Mutating a minibinder against acetyltransferase YpeA

The target is acetyltransferase YpeA from Hyphomicrobiales: MPVDVYQRISEENPFRAFLAALGENVLVAEIENHVVGLTAREDGDNHITDLWVDPDREGLGAGSALLHTLETRLSAKGYRIAKIDVAASNARALSLYQHRGYEIDWQERRFDPILQIELEKIGLSKTLKS

The starting binder is: MSVSLSLDGDELRIVITRDDGEKLNARFEFPKDASNREKAAIALFLARKLGILFFAGSFKSYEDVDDFMRDADRQINELFQ

Co-folded model of the target and the binder:
Amino acid sequence: MPVDVYQRISEENPFRAFLAALGENVLVAEIENHVVGLTAREDGDNHITDLWVDPDREGLGAGSALLHTLETRLSAKGYRIAKIDVAASNARALSLYQHRGYEIDWQERRFDPILQIELEKIGLSKTLKS
Amino acid sequence: MSVSLSLDGDELRIVITRDDGEKLNARFEFPKDASNREKAAIALFLARKLGILFFAGSFKSYEDVDDFMRDADRQINELFQ
């Protein structure tokens, strides 16, 4: 196929609904006017689907600020629980979530769509203040 | 693999190139009144999701994902104030 054939997206763009809800479902963190991280609720519910912080800028509170802001928005929307999944081997992310008051709900092997293999995964949740 | 982000007016262009040279070339219009912070959030999220979708099975570890994200983030910081 021609190299550019993938640029054509049908009118049923799979991100269309997400883009229409932008601003509620994705947040970035900035330090000194630089974006250093992001978090997202891709499905628009209480499951936090993405959290990334630039490894070169860890320890500056960006991950905690993103989680705090998203948790506040979830609570304002009436959710009582926030949920996150993480690979068990991702000690840095696990430490952040537990420091932020997330508790482990389950741990089991599940398919990881990012790496396309089965991994030991951990599901965590946090009860939100009302 | 590599990612290139650019702006053409209100249109974000994302080009993702695999190690074999195959490219994903995508374009997205920003919402009309999006702030630069909202545009940066859109761009970083779309780069992440397209990278994951286009490179499904090609990332060997989460360090590879972090490297991809740092490159996208650097470009986004150059594009938006």
């Amino acid at each position: 196929m021609p190299v550019d054939v993938y640029q054509r997206i049908s009118e049923e763009n799979p991100f269309r609904a997400f883009l229409a809800a932008l601003g509620e479902n994705v947040l970035v963190a900035e330090i000194e006017n630089h974006v250093v991280g992001l978090t997202a609720r891709e499905d628009g519910d209480n499951h936090i689907t993405d959290l990334w912080v630039d490894p070169d800028r860890e320890g500056l509170g960006a991950g905690s600020a993103l989680l705090h802001t998203l948790e506040t928005r979830l609570s304002a929307k009436g959710y009582r629980i926030a949920k996150i999944d993480v690979a068990a081997s991702n000690a840095r992310a696990l430490s952040l979530y537990q420091h932020r008051g997330y508790e482990i709900d389950w741990q089991e092997r599940r398919f990881d769509p990012i790496l396309q293999i089965e991994l030991e995964k951990i599901g965590l949740s946090k009860t939100l203040k009302s | 693999m590599s990612v290139s982000l650019s702006l053409d007016g209100d249109e974000l262009r994302i080009v993702i190139t695999r190690d074999d040279g195959e490219k994903l070339n995508a374009r997205f219009e920003f919402p009309k009144d999006a702030s630069n912070r909202e545009k940066a959030a859109i761009a970083l999220f779309l780069a992440r999701k397209l990278g994951i979708l286009f490179f499904a099975g090609s990332f060997k570890s989460y360090e590879d994902v972090d490297d991809f994200m740092r490159d996208a983030d650097r470009q986004i910081n150059e594009l938006f104030q």

Every structure and binding outcome here comes from computed predictions of the complex, not from measurement.

Is the binder predicted to bind the target better with R37K, A41Q and L46F? Its Arg37 forms a salt bridge with target Glu30 and a hydrogen bond to the backbone of target Val28. Its Ala41 rests on Val28, and its Leu46 grazes target Phe15.

Result: No, far worse, and the starting design remains the running best. The variant cannot be placed reliably on the target, so there are no new contacts to interpret and no single mutation to blame.

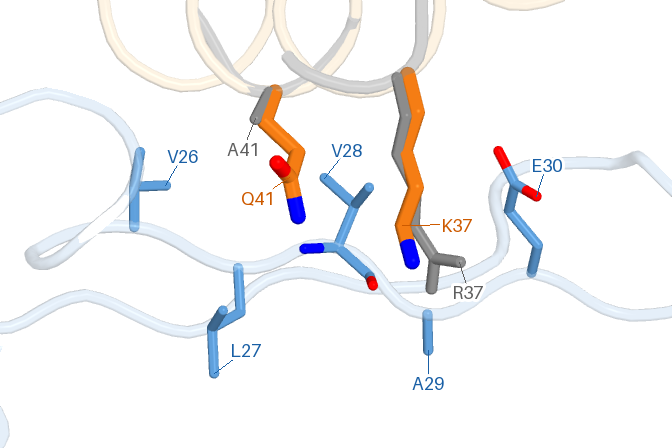
R37K and A41Q are overlaid on the earlier pose near target Val28 and Glu30, with old side chains gray, new ones orange and target residues blue. Dashes in these pictures mark polar contacts in a single prediction; the text goes by what most predictions agree on, which may be fewer bonds.

Is this binder improved by K39R, I42T and D73L? Its Lys39 has no steady contact, and its Ile42 lies against target Leu19 and Leu22. Its Asp73 touches target Val35 and Trp52, close to the like charge of Asp54.

Result: It appears so; predicted binding improves, and this variant becomes the running best. Binder Arg39 finds no steady partner, Thr42 keeps only target Leu22, and Leu73 packs against target Val35, Val36, Trp52 and Asp54. Leucine plausibly fills a largely hydrophobic patch while removing a repulsion, though this variant does not separate the three mutations.

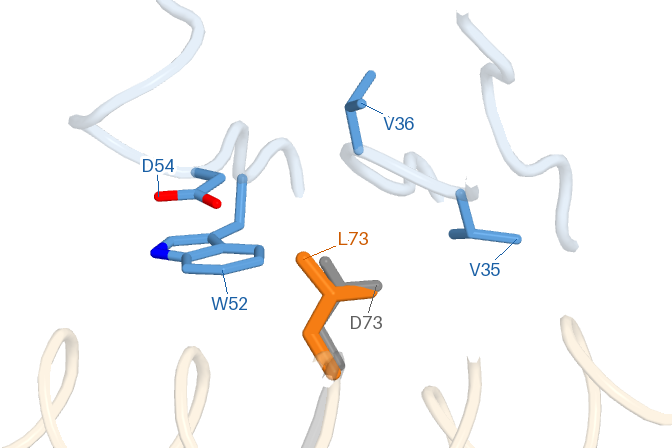
D73L is shown with target Val35, Val36, Trp52 and Asp54.

Does predicted binding drop with R18S? Arg18, on the binder's second strand, makes no lasting contact with the target.

Result: No, it climbs, and R18S is carried forward. The serine makes no lasting contact either, so the contacts do not explain the gain.

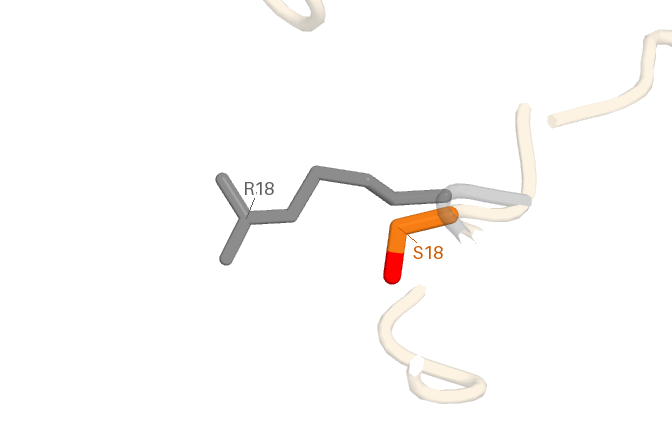
R18S is shown with no target residue close enough to draw.

Do E38Q and T42I undermine what the running best already does well? In the binder's first helix, Glu38 brushes target Leu22 and Gly23, and Thr42 leans on Leu22.

Result: No, they are predicted to build on it, and both are kept. Binder Gln38 brushes only target Gly23, while the restored Ile42 meets target Leu22. Isoleucine probably suits that nonpolar neighbor better than threonine does, but removing the charge at position 38 may also contribute.

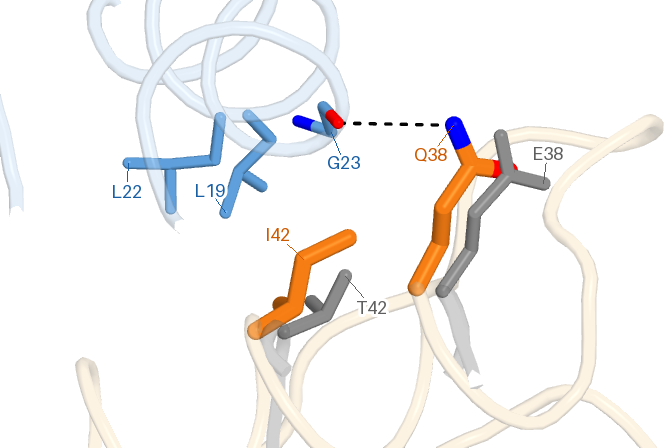
T42I and E38Q are shown with target Leu19, Leu22 and Gly23.

How does I42D alter the interaction? Binder Ile42 sits against Leu22 in a target helix.

Result: The predicted interaction is greatly diminished, so isoleucine stays. Binder Asp42 holds no steady contact, and binder Arg37 comes away from target Val28. A short, charged side chain is costly to strip of water and likely gains little beside a leucine.

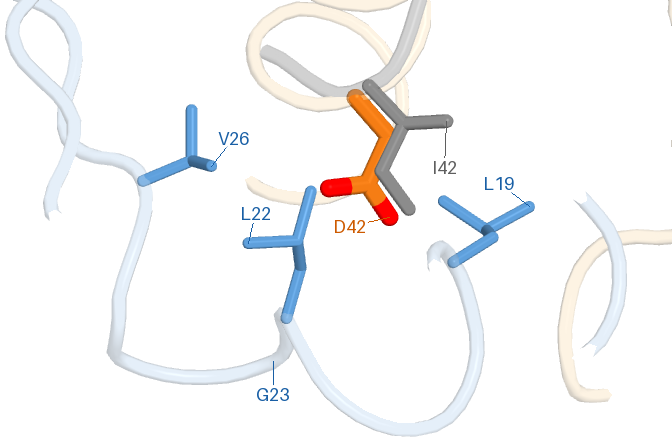
I42D is shown with target Leu19, Leu22, Gly23 and Val26.

Is the binder expected to bind better with L73A? Leu73, in its second helix, contacts target Val35, Val36, Trp52 and Asp54.

Result: No, far worse, and leucine stays. Alanine reaches only target Trp52. Binder Arg37 and Leu46 also lose their packing with target Val28 and Leu19, and binder Gly57 loses its backbone hydrogen bond to target Ile114. Being uncharged is apparently not enough at position 73; the side chain seems to need the size to fill the patch.

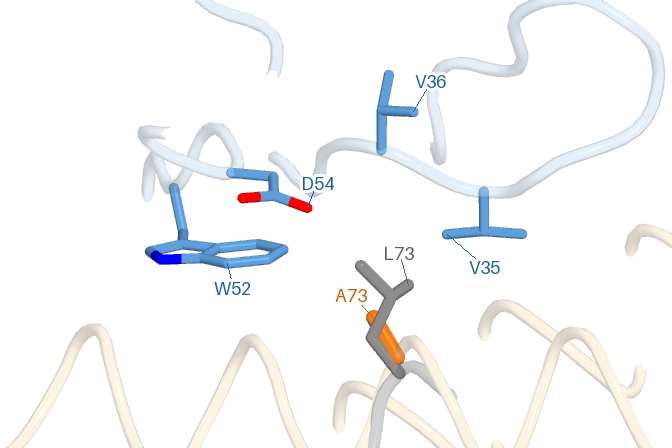
L73A is shown with target Val35, Val36, Trp52 and Asp54.

Is this binder improved by F28I? Phe28, on its third strand, rests against target Leu19.

Result: It appears not; predicted binding is about the same, and Phe28 is retained. Isoleucine still meets target Leu19, suggesting that a smaller hydrophobic residue can serve. Binder Pro31 gains contact with that leucine, and binder Gln81 hydrogen-bonds to the backbone of target Asn33, while binder Phe45 and Leu46 lose target Phe18 and Leu19, respectively.

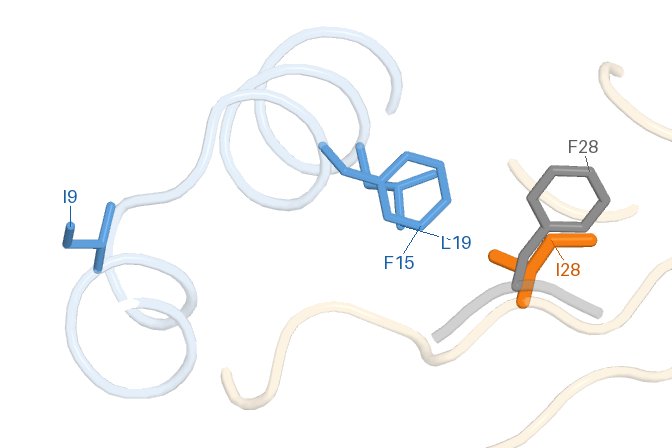
F28I is shown with target Ile9, Phe15 and Leu19.

Does computed binding drop with Q38A and V65A? Binder Gln38 only skims target Gly23, and binder Val65 only skims target Ile114.

Result: Yes, it drops sharply, and neither is kept. Binder Ala38 has no steady partner, and Ala65 still skims target Ile114. Binder Tyr62 gains target Ala87, but Arg37 loses target Val28 and Gly57 loses its bond to target Ile114. Such light contacts at the mutated sites hardly explain the fall; the old side chains may support the binder's own structure.

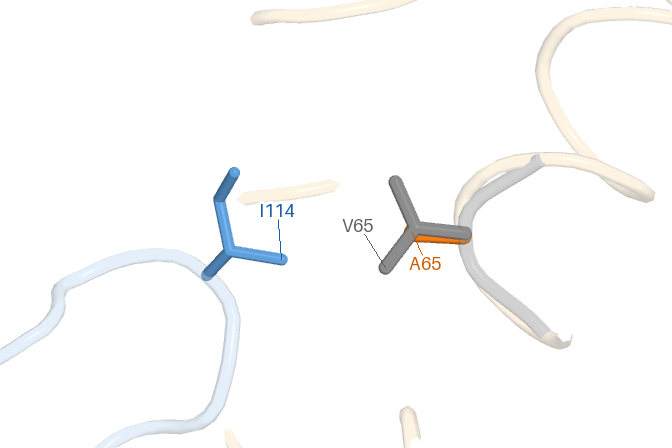
V65A is shown with target Ile114.

Does R37W undermine the running best? Binder Arg37 lies against target Val28 and Glu30, forming a salt bridge with the latter.

Result: No, it keeps pace in the prediction, though it is not adopted. Tryptophan packs against target Glu30 and Val35, while binder Leu24 gains target Tyr6 and binder Gln81 bonds to the backbone of target Asn33. The new contacts may offset the lost salt bridge.

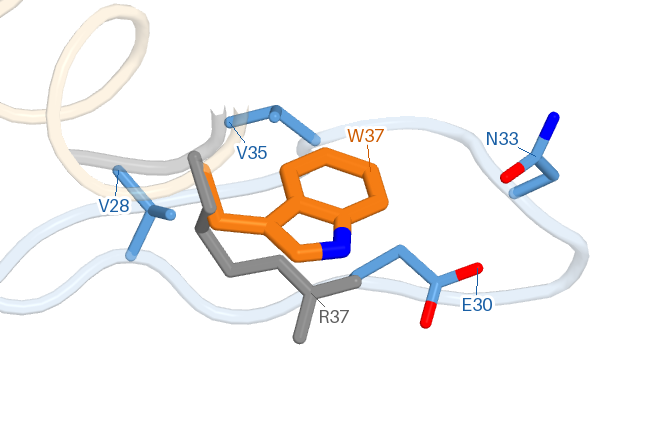
R37W is shown with target Val28, Glu30, Asn33 and Val35.

How do L73A and Q81N alter the interaction? Binder Leu73 covers target Val35, Val36, Trp52 and Asp54, while Gln81, at the binder's end, has no steady contact.

Result: The modelled interaction is greatly diminished, and the running best stands. Binder Ala73 retains only target Trp52, and Asn81 just grazes target Asn33 and His34. Binder Arg37 and Gly57 again lose target Val28 and Ile114. Since L73A alone also causes a large fall, it is the likely cause here.

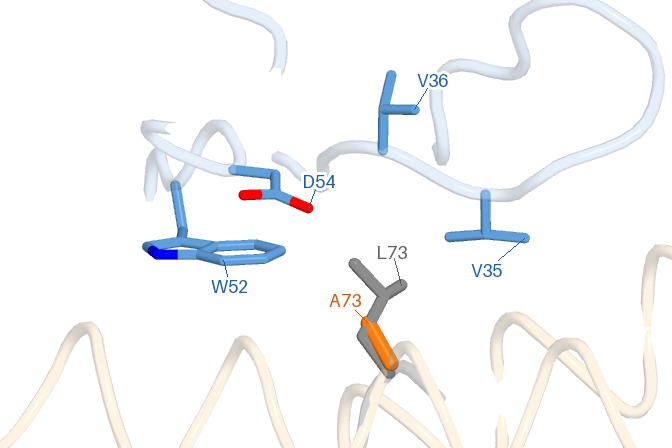
L73A is shown beside target Val35, Val36, Trp52 and Asp54.

Is predicted binding better with A41E, R48Q and K49R? Binder Ala41 nestles against target Val26 and Val28. Binder Arg48 touches target Leu38 and pairs with Asp50, while binder Lys49 forms a salt bridge with target Glu42.

Result: No, far worse, and none is kept. Binder Glu41 presses on target Val26, Leu27 and Val28, and Gln48 scarcely reaches its former partners. Binder Arg49 touches target Phe15 and bridges to Glu42 and Asp50. Placing a charge against hydrophobic residues and losing the Arg48 salt bridge are both plausible costs.

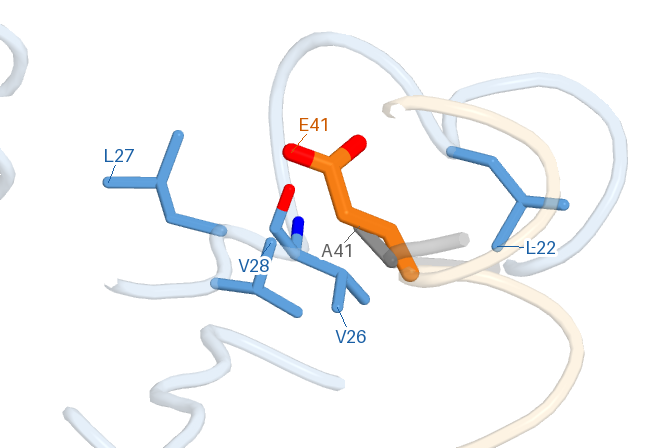
A41E is shown with target Leu22, Val26, Leu27 and Val28.

Is this binder improved by F54Y, F55M and L73E? Its Phe54 and Phe55 lightly touch target Met1 and Ile114, respectively, and its Leu73 occupies the patch around target Val35 and Trp52.

Result: It appears not; predicted binding worsens, and the variant is set aside. Binder Tyr54 grazes target Gln7, Met55 has no steady contact, and Gly57 loses its backbone bond. Binder Glu73 keeps most of the patch but loses target Val36 and brings a negative charge back beside target Asp54, which probably contributes.

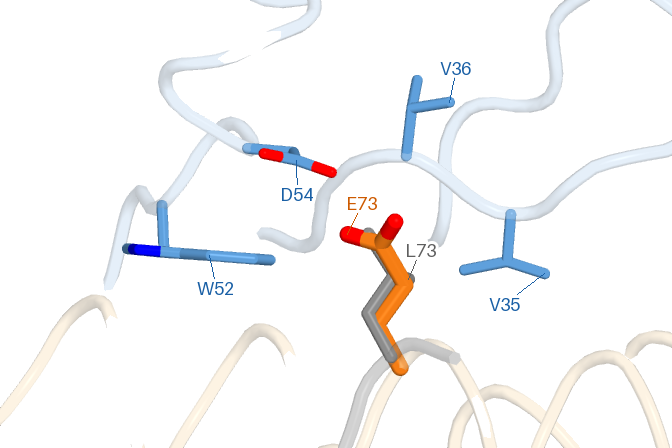
L73E is shown with target Val35, Val36, Trp52 and Asp54.

Does modelled binding drop with R48E? Binder Arg48 lies along target Leu38 and forms a salt bridge with target Asp50.

Result: Yes, it drops, so arginine stays. Glutamate loses the packing and sits near the like charge of target Asp50, presumably turning an attraction into a repulsion.

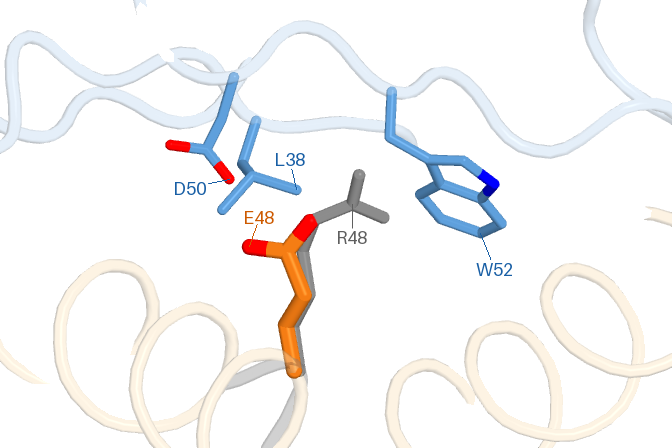
R48E is shown with target Leu38, Asp50 and Trp52.

Do N25Y, Q38N and G57Y undermine the running best? Binder Asn25 and Gly57 make backbone-to-backbone hydrogen bonds with target Val3 and Ile114, respectively, and binder Gln38 brushes target Gly23.

Result: Yes, they are predicted to undermine it, and none is kept. The backbone of binder Tyr25 bonds to target Gln7 instead, while binder Asn38 and Tyr57 lack steady contacts. Glycine allows backbone shapes that other residues resist, so replacing it may disturb the loop, though the altered strand pairing could also matter.

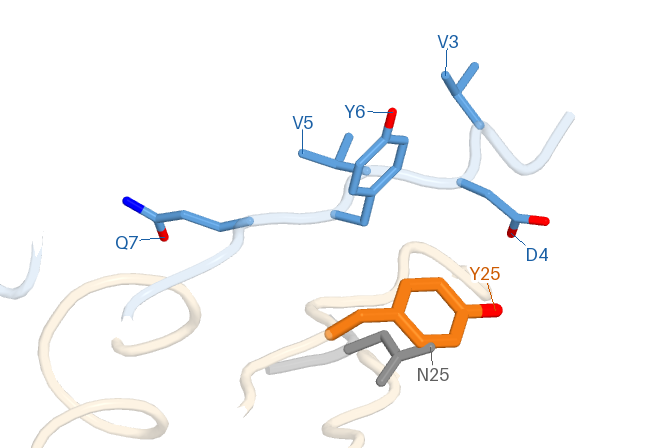
N25Y is shown with target residues Val3 through Gln7.

How do E29K and G57F alter the interaction? Binder Glu29 has no steady partner, and binder Gly57 bonds to the backbone of target Ile114.

Result: The computed interaction is diminished, and the running best stands. Binder Lys29 finds no steady partner either, and Phe57 trades the backbone bond for packing against target Gln116. This again suggests that the loop prefers glycine, although neither aromatic replacement is tested alone.

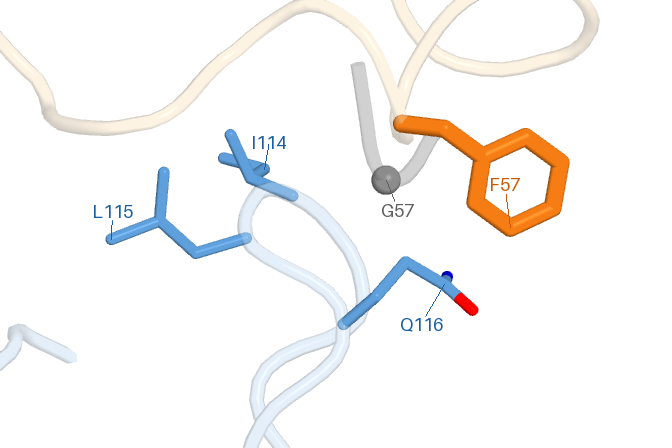
G57F is shown with target Ile114, Leu115 and Gln116.

Is the binder predicted to bind better with A41W, F59Y and M69F? Its Ala41 fits against target Val26 and Val28, its Phe59 skims target Ile114 and Leu115, and its Met69 rests on target Trp52.

Result: No, far worse, and all three are dropped. Binder Tyr59 and Phe69 keep the same partners, while Trp41 meets target Leu22 and Val28 and hydrogen-bonds to Glu30. The binder shifts: its Arg48 gains a salt bridge to target Glu42, but its Arg37 and Ile42 lose their packing. The bulky tryptophan may be wedging the helix out of place.

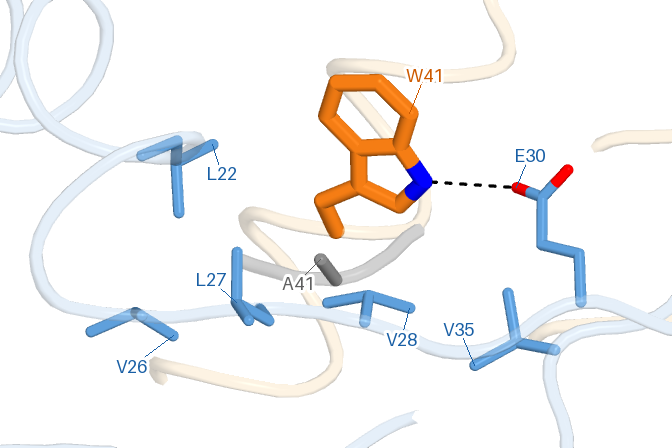
A41W is shown with target Leu22, Val26, Val28 and Glu30.

Is this binder improved by L44V and L73Y? Its Leu44 touches target Leu38, and its Leu73 touches target Val35, Val36, Trp52 and Asp54.

Result: It appears not; predicted binding worsens greatly, and both leucines stay. Binder Val44 still meets target Leu38, and Tyr73 exchanges target Asp54 for Gly37. Binder Leu24 and Ile42 gain target Tyr6 and Leu19, but Phe45 loses target Val26 and Leu38, and Arg37 loses target Val28. An oversized tyrosine or a shorter, less helix-friendly valine could each unsettle the packing.

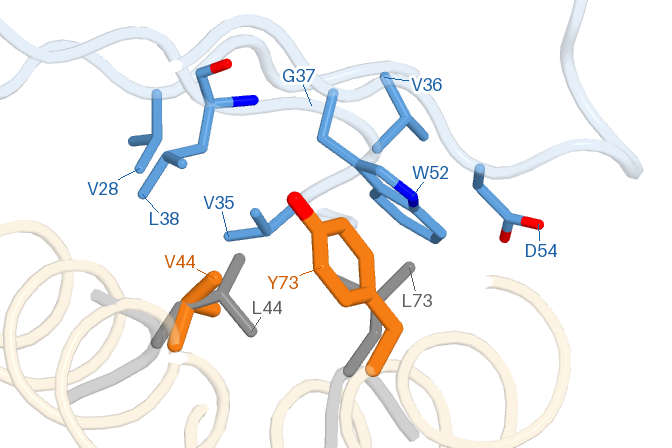
L73Y and L44V are shown with target Val35, Val36, Gly37, Leu38 and Trp52.

Does predicted binding drop with K23L, R27Y and L46Y? Binder Lys23 grazes target Pro2 and Val3, Arg27 lies on target Tyr6, and Leu46 meets target Leu19 and Leu22.

Result: Yes, it drops, and the variant is discarded. None of the new residues holds a steady contact. Binder Arg48 gains packing with target Asp50 and Trp52, and Ala56 with target Ile114, but binder Arg37, Phe45 and Gly57 lose target Val28, Ala40 and Ile114, respectively. Lost packing at position 27, 46 or both may be responsible.

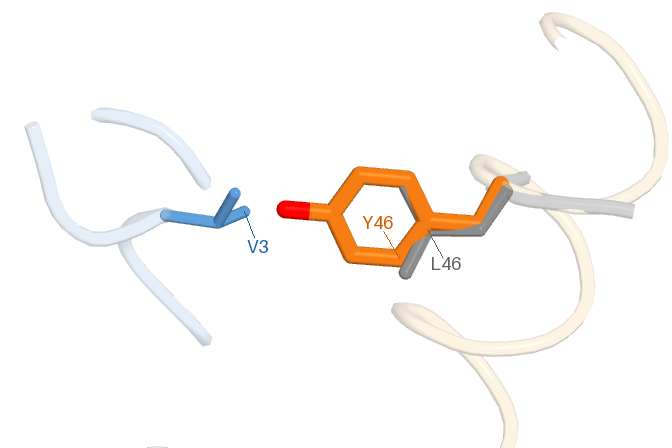
L46Y is shown near target Val3, with the old binder laid onto the new pose.

Do R37Q, L44K and K49Q undermine the running best? Binder Arg37 and Lys49 form salt bridges with target Glu30 and Glu42, and binder Leu44 sits against target Leu38.

Result: Yes, they are predicted to undermine it severely, and none is kept. No trustworthy arrangement of the complex emerges, so contacts cannot settle the cause. Removing salt bridges while putting a charge at a hydrophobic contact is a plausible explanation.

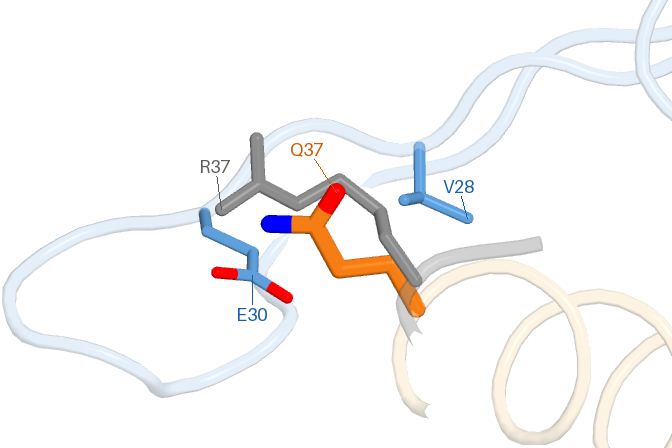
R37Q is shown with target Val28 and Glu30.

The best design overall is the fourth variant, which carries R18S, E38Q, K39R and D73L, with Ile42 restored. It has a confidently modelled interface and is predicted to bind far better than the starting design.

Its sequence is: MSVSLSLDGDELRIVITSDDGEKLNARFEFPKDASNRQRAAIALFLARKLGILFFAGSFKSYEDVDDFMRDALRQINELFQ

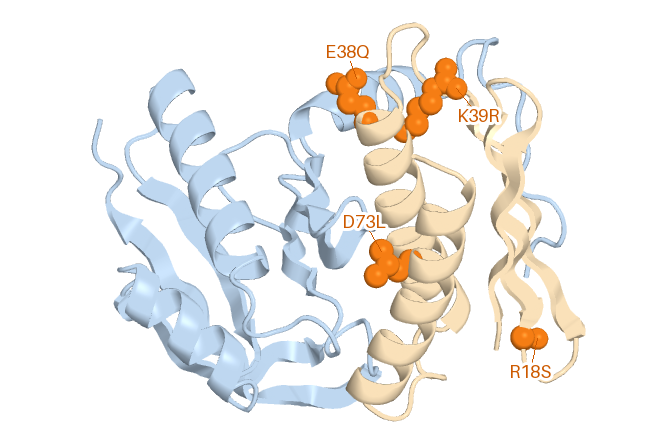
The whole final complex is shown with the target pale blue, the binder pale orange and side chains that differ from the start as orange spheres.

What does this target want from a binder? The predictions favor closely fitted hydrophobic side chains bordered by positive charges. The clearest preferences are leucine at binder position 73, against target Val35, Val36 and Trp52; isoleucine at 42, against target Leu22; and arginine at 48, opposite target Asp50. Variants with several mutations suggest, less firmly, keeping the binder's small Ala41, nonpolar Leu44 and Leu46, a positive residue at 49, and Gly57 for its backbone bond. Position 37 accepts arginine or tryptophan, and position 28 phenylalanine or isoleucine.

Other binder residues carry the modelled interface but are never varied. Among them, Phe45 spans the target's surface from Phe18 to Leu38, Tyr62 hydrogen-bonds to target Asp112, Asp66 to target Trp52 and Asn77 to the backbone of target Val35, and Arg70 pairs with target Asp54 and Asp56.

The predictions disfavor acidic residues at binder positions 42 and 48 and shrinking position 73 to alanine. With less certainty, they also argue against negative charge or aromatic bulk at 41 and 73, and against aromatic residues at 57.